How does an antibody hold a surface that offers a little of everything? This site on a bacterial Rieske domain-containing protein mixes acidic and basic side chains, histidines, exposed aromatic rings and small greasy patches, spread over loops, strands and a short helix. A binder must match each charge with its opposite, cover the greasy parts, and leave few polar groups without a partner. These effects are read from structures predicted by computer and judged at the modelled binding interface; nothing here is measured, and whether any design really binds is unknown.

Target, the Rieske domain-containing protein: MSDLPPPQHWFDVPGAPAPGTLLGLRDTLVDGAACMHTVQTFKLLLLRSGPEVKAYVNRCAHFGVPLAEKQQHLIYTPHTSVSCNVHYAQYRWSDGLCTSGDCEGESLLPIPLEVDAQGHIRIAQDAPTP

Starting binder, an antibody Fv with heavy chain (H:) and light chain (L:): VH: EVKLHQSGAELVNPGASVKISCKAPGYTSSSIVIEWVKQRPGHGLEWIGEIDLYRGKTNYNEKFKDKATFTADTSSNTAYMQLSSLTSDDSAVYYCAKRPFDYWGQGTTVTVSS VL: DIELTQSPSSMYASLGERVTITCKASQDIQNRLNWFQQKPGKSPKTLIYHANILDDGVPSRFSGSGSGQDYSLIISSLEFEDMGIYYCLQHLRKPWTFGGGTKLELK

Predicted complex (target, then binder):
């Protein structure tokens, strides 16, 4: 059990991977899809919009739980928003800002990415180390 | 398969109250929201409201705010809905469901006698 | 409250027929729409989340489409076990609201 304050950055989350960690291939992500992904014990979301990929820790700002239990429960509007299915809080696709629900003004924790010429998605090499 | 288990059928007098239980065994989630739904012939499905099982936060459909009261017992993973001042309009099947409506209870039939 | 209007309220269809059931919302609900099937004497069962995402174990003959205010549930080739009542539900804005239901009967 945890009485610790909520993490402020993705690298404060237990199990956060090192910079440079491979997360996947862009071409395996459907354009407009929000996908749940796990690296060992670290849960994240990969959101694809054309050539760009965004990543957030899969952690609702309201209660710190994953936004969904299963991929098919994940609520999202392509390119626009992703939602927590516990209280239906909406998070803006572009920056993770909660735009509706009890957590307005809070945000998903963004994970900085680099995508190479071959479409490899990695945590940015110059990101803070956990 | 995960199932919600509801209490059994109720035959009650007008003006009485009834308390329906909905048990969510085996869940390990730290946040479970139980939705309550009424079904009558000719009226389809109506959302009564919801309760966050772990945190006790409730939201009621305004239509039912004076009819239904939600409580929860986190130690037994059980949500309760009390229906008060029963009339024949309250005769229905009542369901609980876990958000996002992925699991439903078997239903509890309430019959208000004349 | 956001109103959902299902059409038709009831229908008959033959085995193998393509069936389309519609759900029209009184305002844009941003694909925050689920579809349920209720067989006689049973609880509702979720078929589709978020307008077009099938739940695990739901046969591939079921699909959902639509956006904005207009949504459809499609059964590409009707099977014997598909008889029942179908409901849509919006979860954009509380109170959550259901469509009036569509009773699907074989013949």
């Amino acid at each position: 059990m945890s009485d610790l304050p909520p993490p402020q950055h993705w690298f404060d989350v237990p199990g956060a991977p090192a910079p440079g960690t491979l997360l996947g291939l862009r071409d395996t992500l459907v354009d407009g899809a929000a996908c749940m992904h796990t690296v060992q014990t670290f849960k994240l979301l990969l959101l694809r919009s054309g050539p760009e990929v965004k990543a957030y820790v899969n952690r609702c700002a309201h209660f710190g739980v994953p936004l969904a239990e299963k991929q098919q429960h994940l609520i999202y509007t392509p390119h626009t928003s992703v939602s927590c299915n516990v209280h239906y809080a909406q998070y803006r696709w572009s920056d993770g800002l909660c735009t509706s629900g009890d957590c307005e003004g809070e945000s998903l924790l963004p994970i900085p990415l680099e995508v190479d010429a071959q479409g490899h998605i990695r945590i940015a090499q110059d990101a803070p180390t956990p | 398969e995960v199932k919600l288990h509801q209490s059994g059928a109720e035959l009650v007098n007008p003006g009485a109250s009834v308390k329906i239980s909905c048990k969510a065994p085996g869940y390990t989630s730290s946040s479970i929201v139980i939705e309550w739904v009424k079904q009558r012939p000719g009226h389809g499905l109506e959302w009564i409201g919801e309760i966050d099982l772990y945190r006790g936060k409730t939201n009621y459909n305004e239509k039912f705010k004076d009819k239904a009261t939600f409580t929860a017992d986190t130690s037994s993973n059980t949500a309760y809905m009390q229906l008060s001042s029963l009339t024949s309009d309250d005769s229905a099947v009542y369901y609980c469901a876990k958000r996002p409506f992925d699991y439903w209870g078997q239903g509890t039939t309430v019959t208000v006698s004349s | 409250d956001i109103e959902l209007t299902q059409s038709p309220s009831s229908m008959y269809a033959s085995l193998g027929e393509r069936v389309t059931i519609t759900c029209k919302a009184s305002q844009d609900i941003q694909n925050r729409l689920n579809w349920f099937q209720q067989k006689p004497g049973k609880s509702p069962k979720t078929l589709i989340y978020h307008a077009n995402i099938l739940d695990d174990g739901v046969p591939s003959r079921f699909s959902g489409s639509g956006s904005g205010q207009d949504y459809s549930l499609i059964i590409s080739s009707l099977e014997f076990e598909d008889m029942g009542i179908y409901y849509c539900l919006q979860h954009l804005r509380k109170p959550w609201t259901f469509g009036g239901g569509t009773k699907l009967e074989l013949k």

Binder residues carry the prefix H: or L:, and residues without a prefix belong to the target. Numbering runs sequentially along each chain. Each variant is compared with the template, the best design so far.

What happens when a long, charged side chain in the second heavy-chain loop becomes aromatic, H:arginine 55 to tyrosine, and the third light-chain loop gains a ring too, L:lysine 94 to tyrosine? The starting design has no reliable predicted pose, so the old contacts cannot be read.

Result: the modelled interface improves, and this variant becomes the template. H:Tyr55 now rests against Phe63, while L:Tyr94 only grazes Tyr88. Aromatic surface meeting aromatic surface is a plausible reason, though the two mutations are not separated.

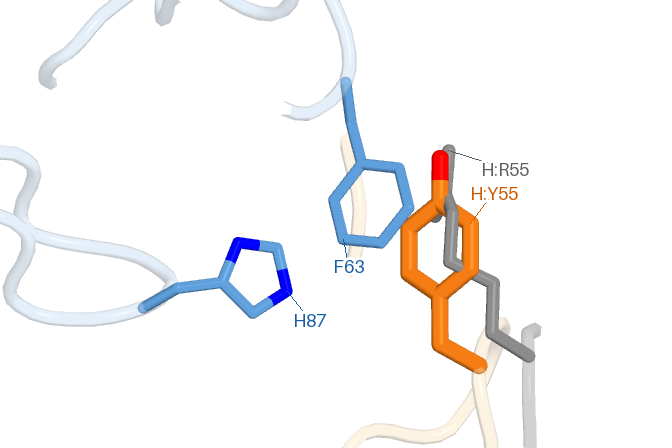
Close-up of H:arginine 55 to tyrosine, old side chain gray and new one orange, with target Phe63 and His87 in blue. In every panel, a dashed line is a polar contact in that particular model; the description keeps to bonds found in a majority of the models.

Can the charges at the edge of the site be dispensed with? In the template, H:Lys57 forms a salt bridge with Asp102, and L:Asp56, in the second light-chain loop, forms one with Lys70 and a hydrogen bond with Gln72. The mutations are H:lysine 57 to aspartate and L:aspartate 56 to isoleucine.

Result: the modelled interface deteriorates severely and the prediction no longer settles on a pose. The template stays. The likely reason is electrostatic: one mutation sets acid against acid, and the other leaves Lys70 without its partner.

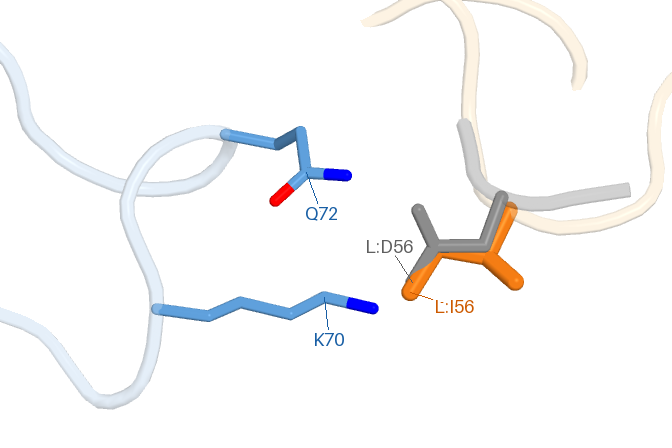
Close-up of L:aspartate 56 to isoleucine, laid onto the earlier design's pose, with target Lys70 and Gln72.

L:Ile53 sits in that same light-chain loop, against Gln72. What does L:isoleucine 53 to proline do?

Result: the modelled interface improves, and proline is carried forward. L:Pro53 still covers Gln72, yet a salt bridge between L:Asp55 and Lys70 disappears. The contacts alone do not explain the gain; proline's stiffening of the loop may contribute.

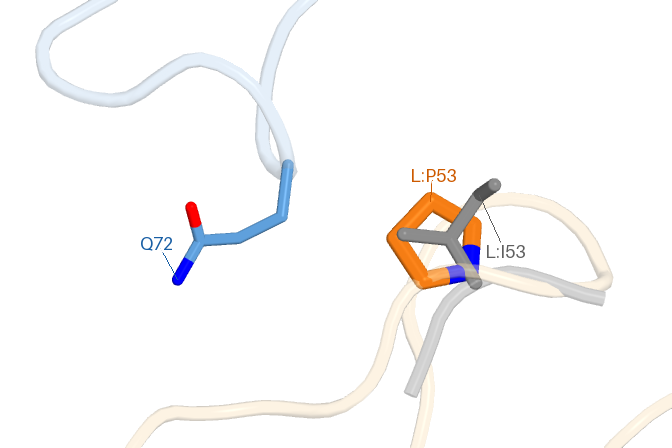
Close-up of L:isoleucine 53 to proline, with target Gln72.

How much does a small side chain matter in the first heavy-chain loop? H:Ser31 lies against Val86, and the mutation is H:serine 31 to glycine.

Result: the modelled interface is essentially unchanged, so the template stays. Glycine keeps only a faint contact with Val86, while H:Tyr54 gains one with Met1. The new contact may offset the lost one.

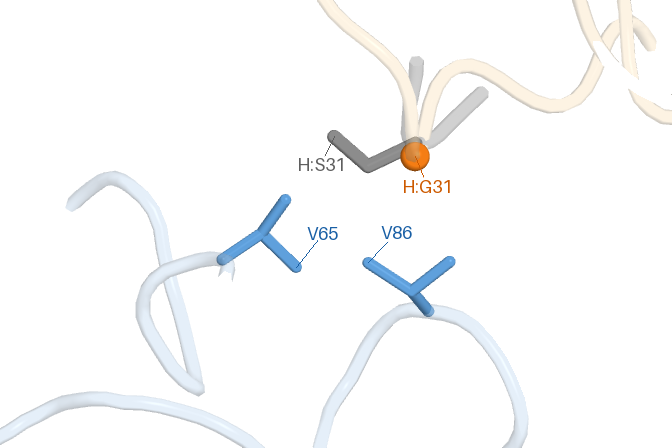
Close-up of H:serine 31 to glycine, with target Val65 and Val86.

Could a positive charge replace the ring beside Phe63? This variant combines H:tyrosine 55 to lysine with L:proline 53 to isoleucine, the latter restoring the residue that lay against Gln72 before.

Result: the modelled interface deteriorates severely, with no dependable pose, and the template stays. An earlier template already carried isoleucine 53 and kept its pose, differing from this variant only at H:55. That points to lysine, which probably suits the aromatic Phe63 poorly.

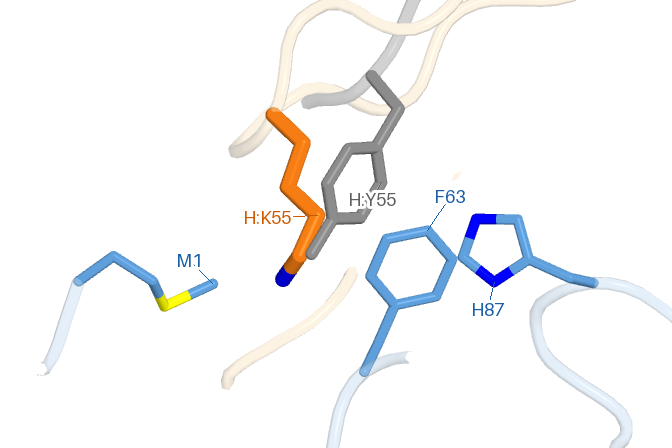
Close-up of H:tyrosine 55 to lysine, with target Met1, Phe63 and His87.

What if arginine returns there, and a seemingly awkward acid leaves the third heavy-chain loop? H:Tyr55 covers Phe63; H:Asp102 lies near the like-charged Glu69 but also against His73. The mutations are H:tyrosine 55 to arginine and H:aspartate 102 to threonine.

Result: the modelled interface deteriorates severely, the pose is lost, and the template stays. Removing a like charge brings no visible relief. Losing the contact with His73 may matter, but the two mutations cannot be told apart.

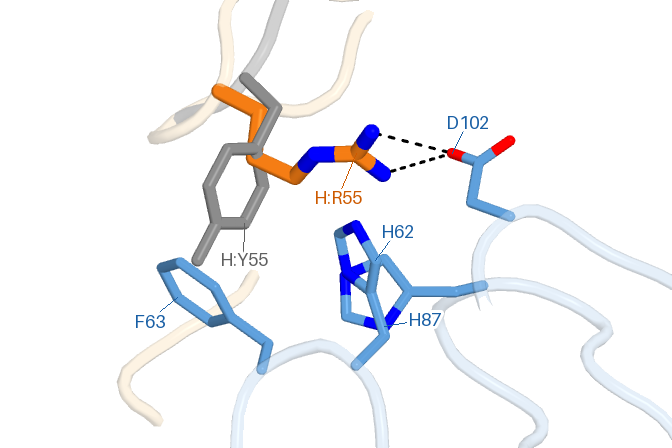
Close-up of H:tyrosine 55 to arginine, with target His62, Phe63, His87 and Asp102.

Do the polar partners in the middle of the site tolerate replacement? H:Asp52 hydrogen-bonds to His87, L:Gln30 hydrogen-bonds to Thr77, and L:Leu54 just brushes Gln72. The mutations are H:aspartate 52 to histidine, L:glutamine 30 to leucine and L:leucine 54 to tyrosine.

Result: the modelled interface deteriorates severely and no reliable pose remains; the template stays. Leucine cannot make the side-chain hydrogen bond that glutamine makes, which may be part of the cost, but the three effects are entangled.

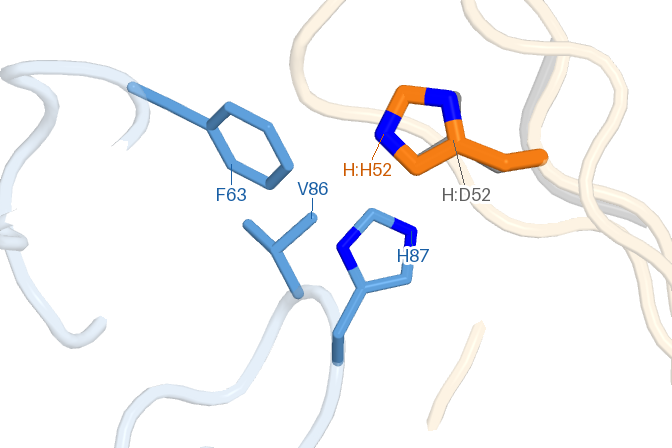
Close-up of H:aspartate 52 to histidine, laid onto the earlier design's pose, with target Phe63, Val86 and His87.

What does a long arginine contribute? H:Arg99, in the third heavy-chain loop, hydrogen-bonds to the backbone of Asn85 and Val86 and lies along Tyr88. The variant takes H:arginine 99 to threonine, H:serine 31 to phenylalanine, beside Val86, and L:leucine 54 to serine, near Gln72.

Result: the modelled interface deteriorates severely, the pose dissolves, and the template stays. Threonine is probably too short to replace arginine's reach, though the bulk added at H:31 is an equally open suspect.

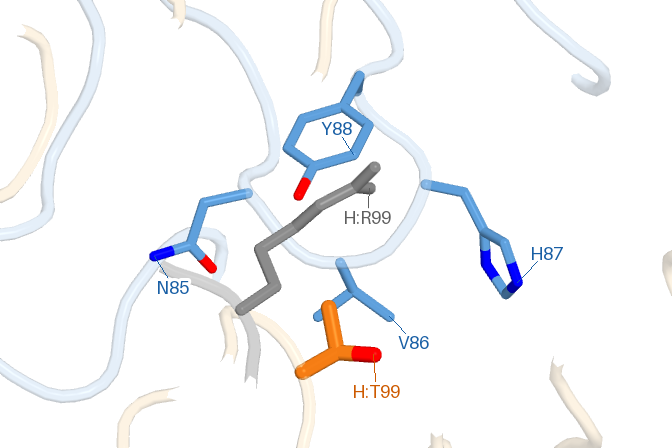
Close-up of H:arginine 99 to threonine, with target Asn85, Val86, His87 and Tyr88.

Can residues with little contact be changed freely? H:Ser30 has no steady partner on the target, and L:Leu54 scarcely meets Gln72. The mutations are H:serine 30 to asparagine and L:leucine 54 to phenylalanine.

Result: the modelled interface deteriorates severely, again without a trustworthy pose, and the template stays. The lost contacts are too slight to explain this.

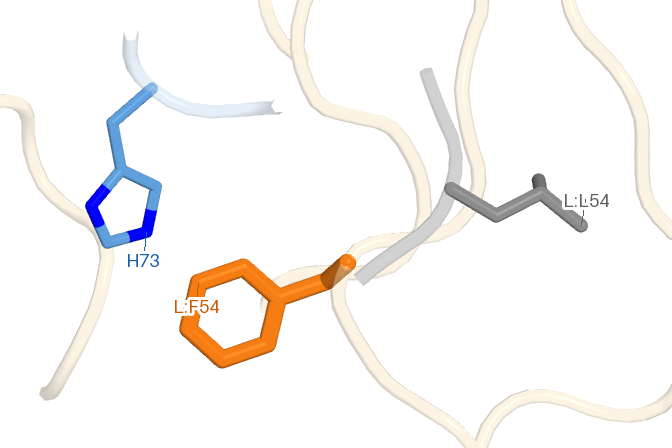
Close-up of L:leucine 54 to phenylalanine, laid onto the earlier design's pose, with target His73.

What if the arginines go? H:Arg99 keeps the contacts just described, L:Arg32 lies on Ile75 and hydrogen-bonds to Ser83, and L:Trp96 covers Tyr88. The mutations are H:arginine 99 to valine, L:arginine 32 to glycine and L:tryptophan 96 to phenylalanine.

Result: the modelled interface comes out about level, and the template stays. The binder now sits differently: H:Val99 meets Val86, L:Gly32 skims Tyr88, and L:Phe96 lies on His87. With a changed pose, this says little about each residue in the original one.

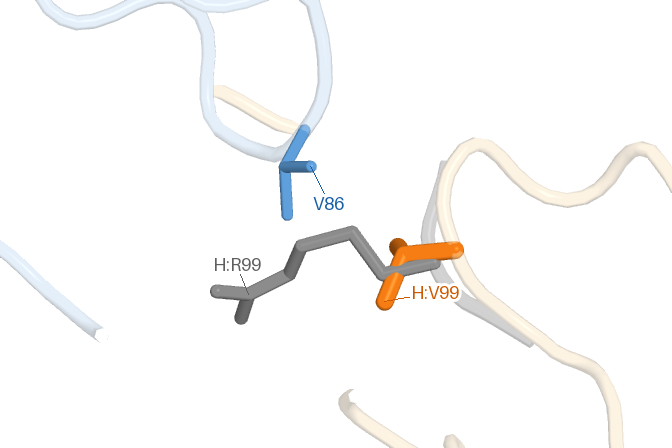
Close-up of H:arginine 99 to valine, with the old binder laid onto the new pose and target Val86.

Might a flexible, charged chain serve beside Tyr88 better than a bulky ring? L:Trp96 covers Tyr88, and L:Gln30 hydrogen-bonds to Thr77. The mutations are L:tryptophan 96 to lysine and L:glutamine 30 to asparagine.

Result: the modelled interface improves, and both mutations join the template. L:Asn30 keeps its bond to Thr77. L:Lys96 still covers Tyr88 and adds a hydrogen bond to it; H:Arg99 gains one too, and L:Tyr94 now lies against the same ring. L:Arg32 loses its bond to Ser83. Fuller use of Tyr88, both ring and polar group, is the likely reason.

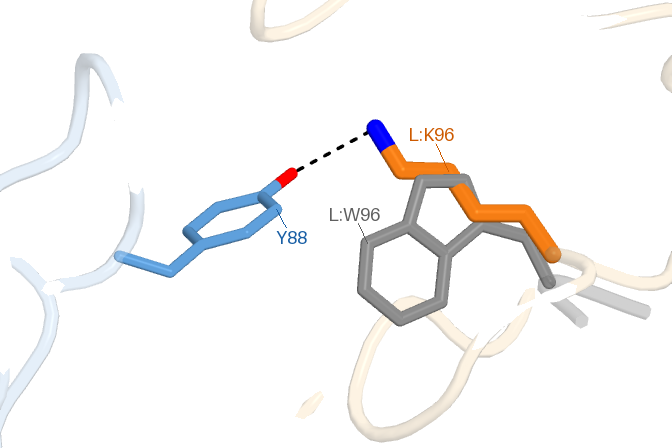
Close-up of L:tryptophan 96 to lysine, with target Tyr88.

How does the heavy chain fare with three changes at once? H:Ser31 now only skims Val86 and His87, H:Asp52 hydrogen-bonds to His87, and H:Pro100 sits against His73. The mutations are H:serine 31 to glycine, H:aspartate 52 to serine and H:proline 100 to glutamine.

Result: the modelled interface deteriorates severely, with no reliable pose, and the template stays. Glycine 31 was nearly neutral alone in an earlier template, so suspicion falls on the other two, without separating them.

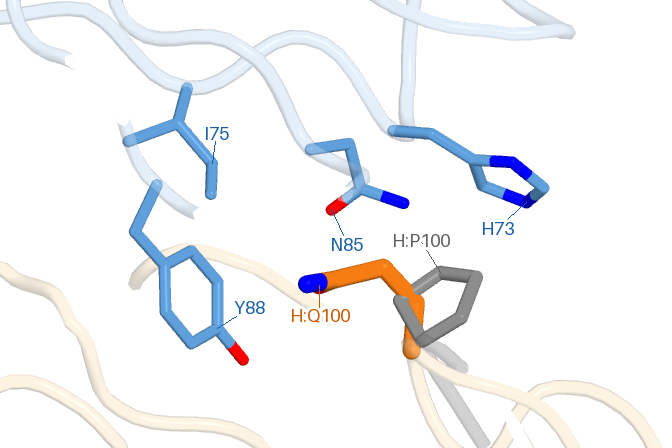
Close-up of H:proline 100 to glutamine, laid onto the earlier design's pose, with target His73, Ile75, Asn85 and Tyr88.

Is more positive charge useful? H:Tyr55 covers Phe63, L:Lys96 bonds to and covers Tyr88, and L:Asn31 has no steady contact. The mutations are H:tyrosine 55 to arginine, L:asparagine 31 to lysine and L:lysine 96 to arginine.

Result: the modelled interface deteriorates, though the pose survives; the template stays. Both arginines keep the contacts of the residues they replace, and L:Lys31 finds none. The contacts do not explain the loss.

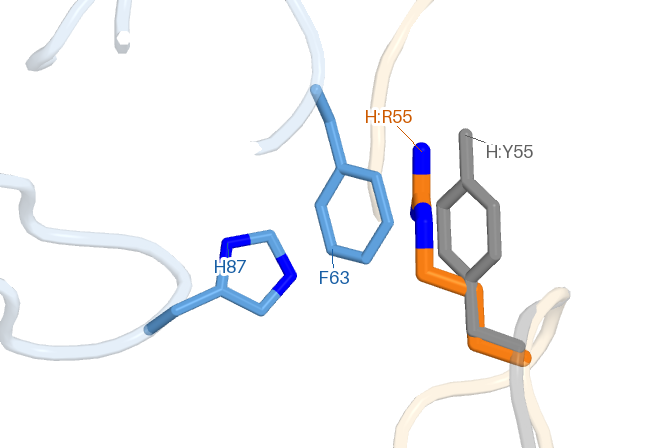
Close-up of H:tyrosine 55 to arginine, with target Phe63 and His87.

Can loosely placed residues cover more greasy surface? H:Ser30 grazes Val65, H:Leu53 has no steady contact, and L:His91 grazes Ile75 and Tyr88. The mutations are H:serine 30 to proline, H:leucine 53 to valine and L:histidine 91 to phenylalanine.

Result: the modelled interface improves, and all three are carried forward. H:Pro30 rests firmly on Val65 and L:Phe91 on Ile75 and Tyr88, while H:Val53 still touches nothing steadily. L:Arg32 regains its bond to Ser83, and L:His50 bonds to the backbone of Gln72. Better nonpolar coverage is the likely reason.

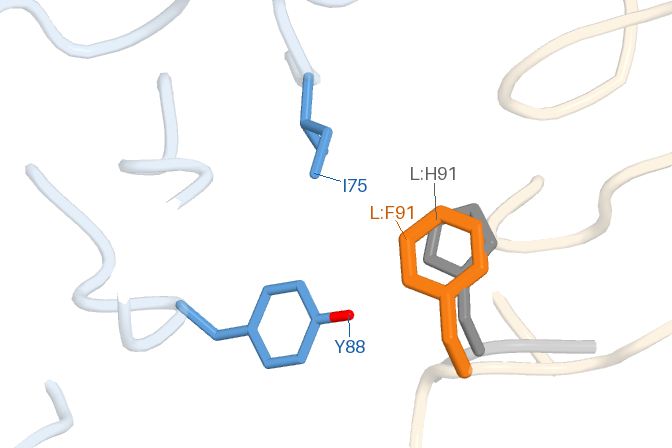
Close-up of L:histidine 91 to phenylalanine, with target Ile75 and Tyr88.

Do residues beside the contacts matter? H:Ser29 skims Glu69 and H:Ile32 has no steady contact. The mutations are H:serine 29 to glycine and H:isoleucine 32 to leucine.

Result: the modelled interface improves, and the variant becomes the template. Neither new residue touches the target steadily, but H:Pro30 now reaches Pro66 and H:Ser31 sits more closely on Val86. A subtle shift of the loop may be responsible.

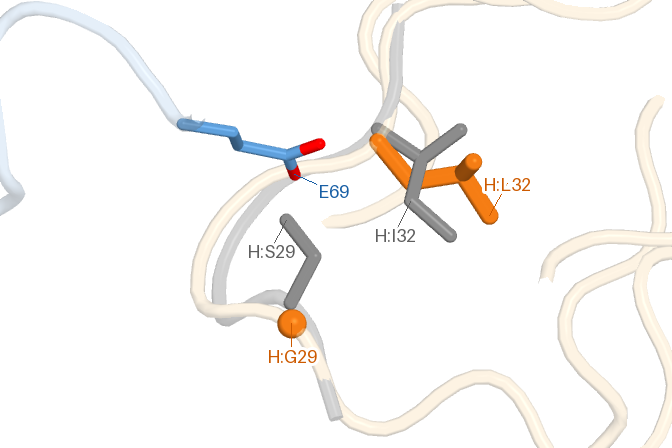
Close-up of H:serine 29 to glycine and H:isoleucine 32 to leucine, with target Glu69.

This last variant is the best overall, with a confident predicted interface far better than the start's.

Best design, heavy and light chains: VH: EVKLHQSGAELVNPGASVKISCKAPGYTGPSLVIEWVKQRPGHGLEWIGEIDVYYGKTNYNEKFKDKATFTADTSSNTAYMQLSSLTSDDSAVYYCAKRPFDYWGQGTTVTVSS VL: DIELTQSPSSMYASLGERVTITCKASQDINNRLNWFQQKPGKSPKTLIYHANPLDDGVPSRFSGSGSGQDYSLIISSLEFEDMGIYYCLQFLRYPKTFGGGTKLELK

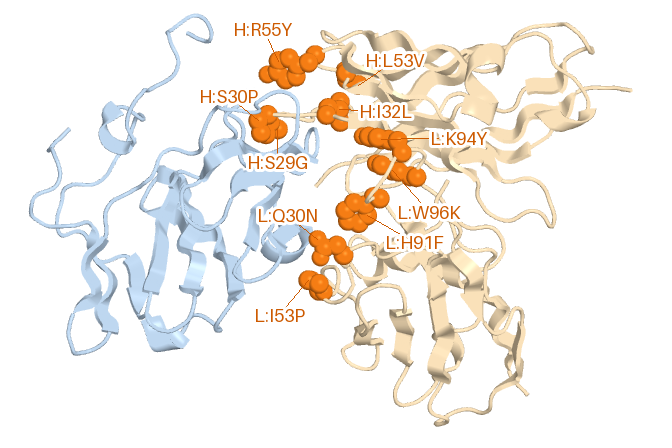
The whole complex, target pale blue and binder pale orange, with side chains that differ from the start shown as orange spheres.

What, then, does this target want from a binder? The predictions favor an aromatic residue at H:55 against Phe63: lysine there loses the pose, and arginine appears only in weaker combinations. They favor opposite charges at the rim, with H:Lys57 facing Asp102 and L:Asp56 facing Lys70, although those two were changed only together. H:Lys98 also pairs with Glu69 but was never varied. In the center, H:Asp52 for His87 and H:Arg99 for the backbone of Asn85 and Val86 look worth keeping; the evidence is suggestive, since their replacements came in company and valine 99 held level only in another pose. Around Tyr88, lysine at L:96 and phenylalanine at L:91 accompany gains, as does proline at H:30 beside Val65 and Pro66. Proline at L:53 improves the prediction on its own.

What is best avoided? Reversing or erasing the rim charges, and assuming that a residue with few contacts is free to change: every variant altering L:Leu54 loses its pose, though never as a lone mutation.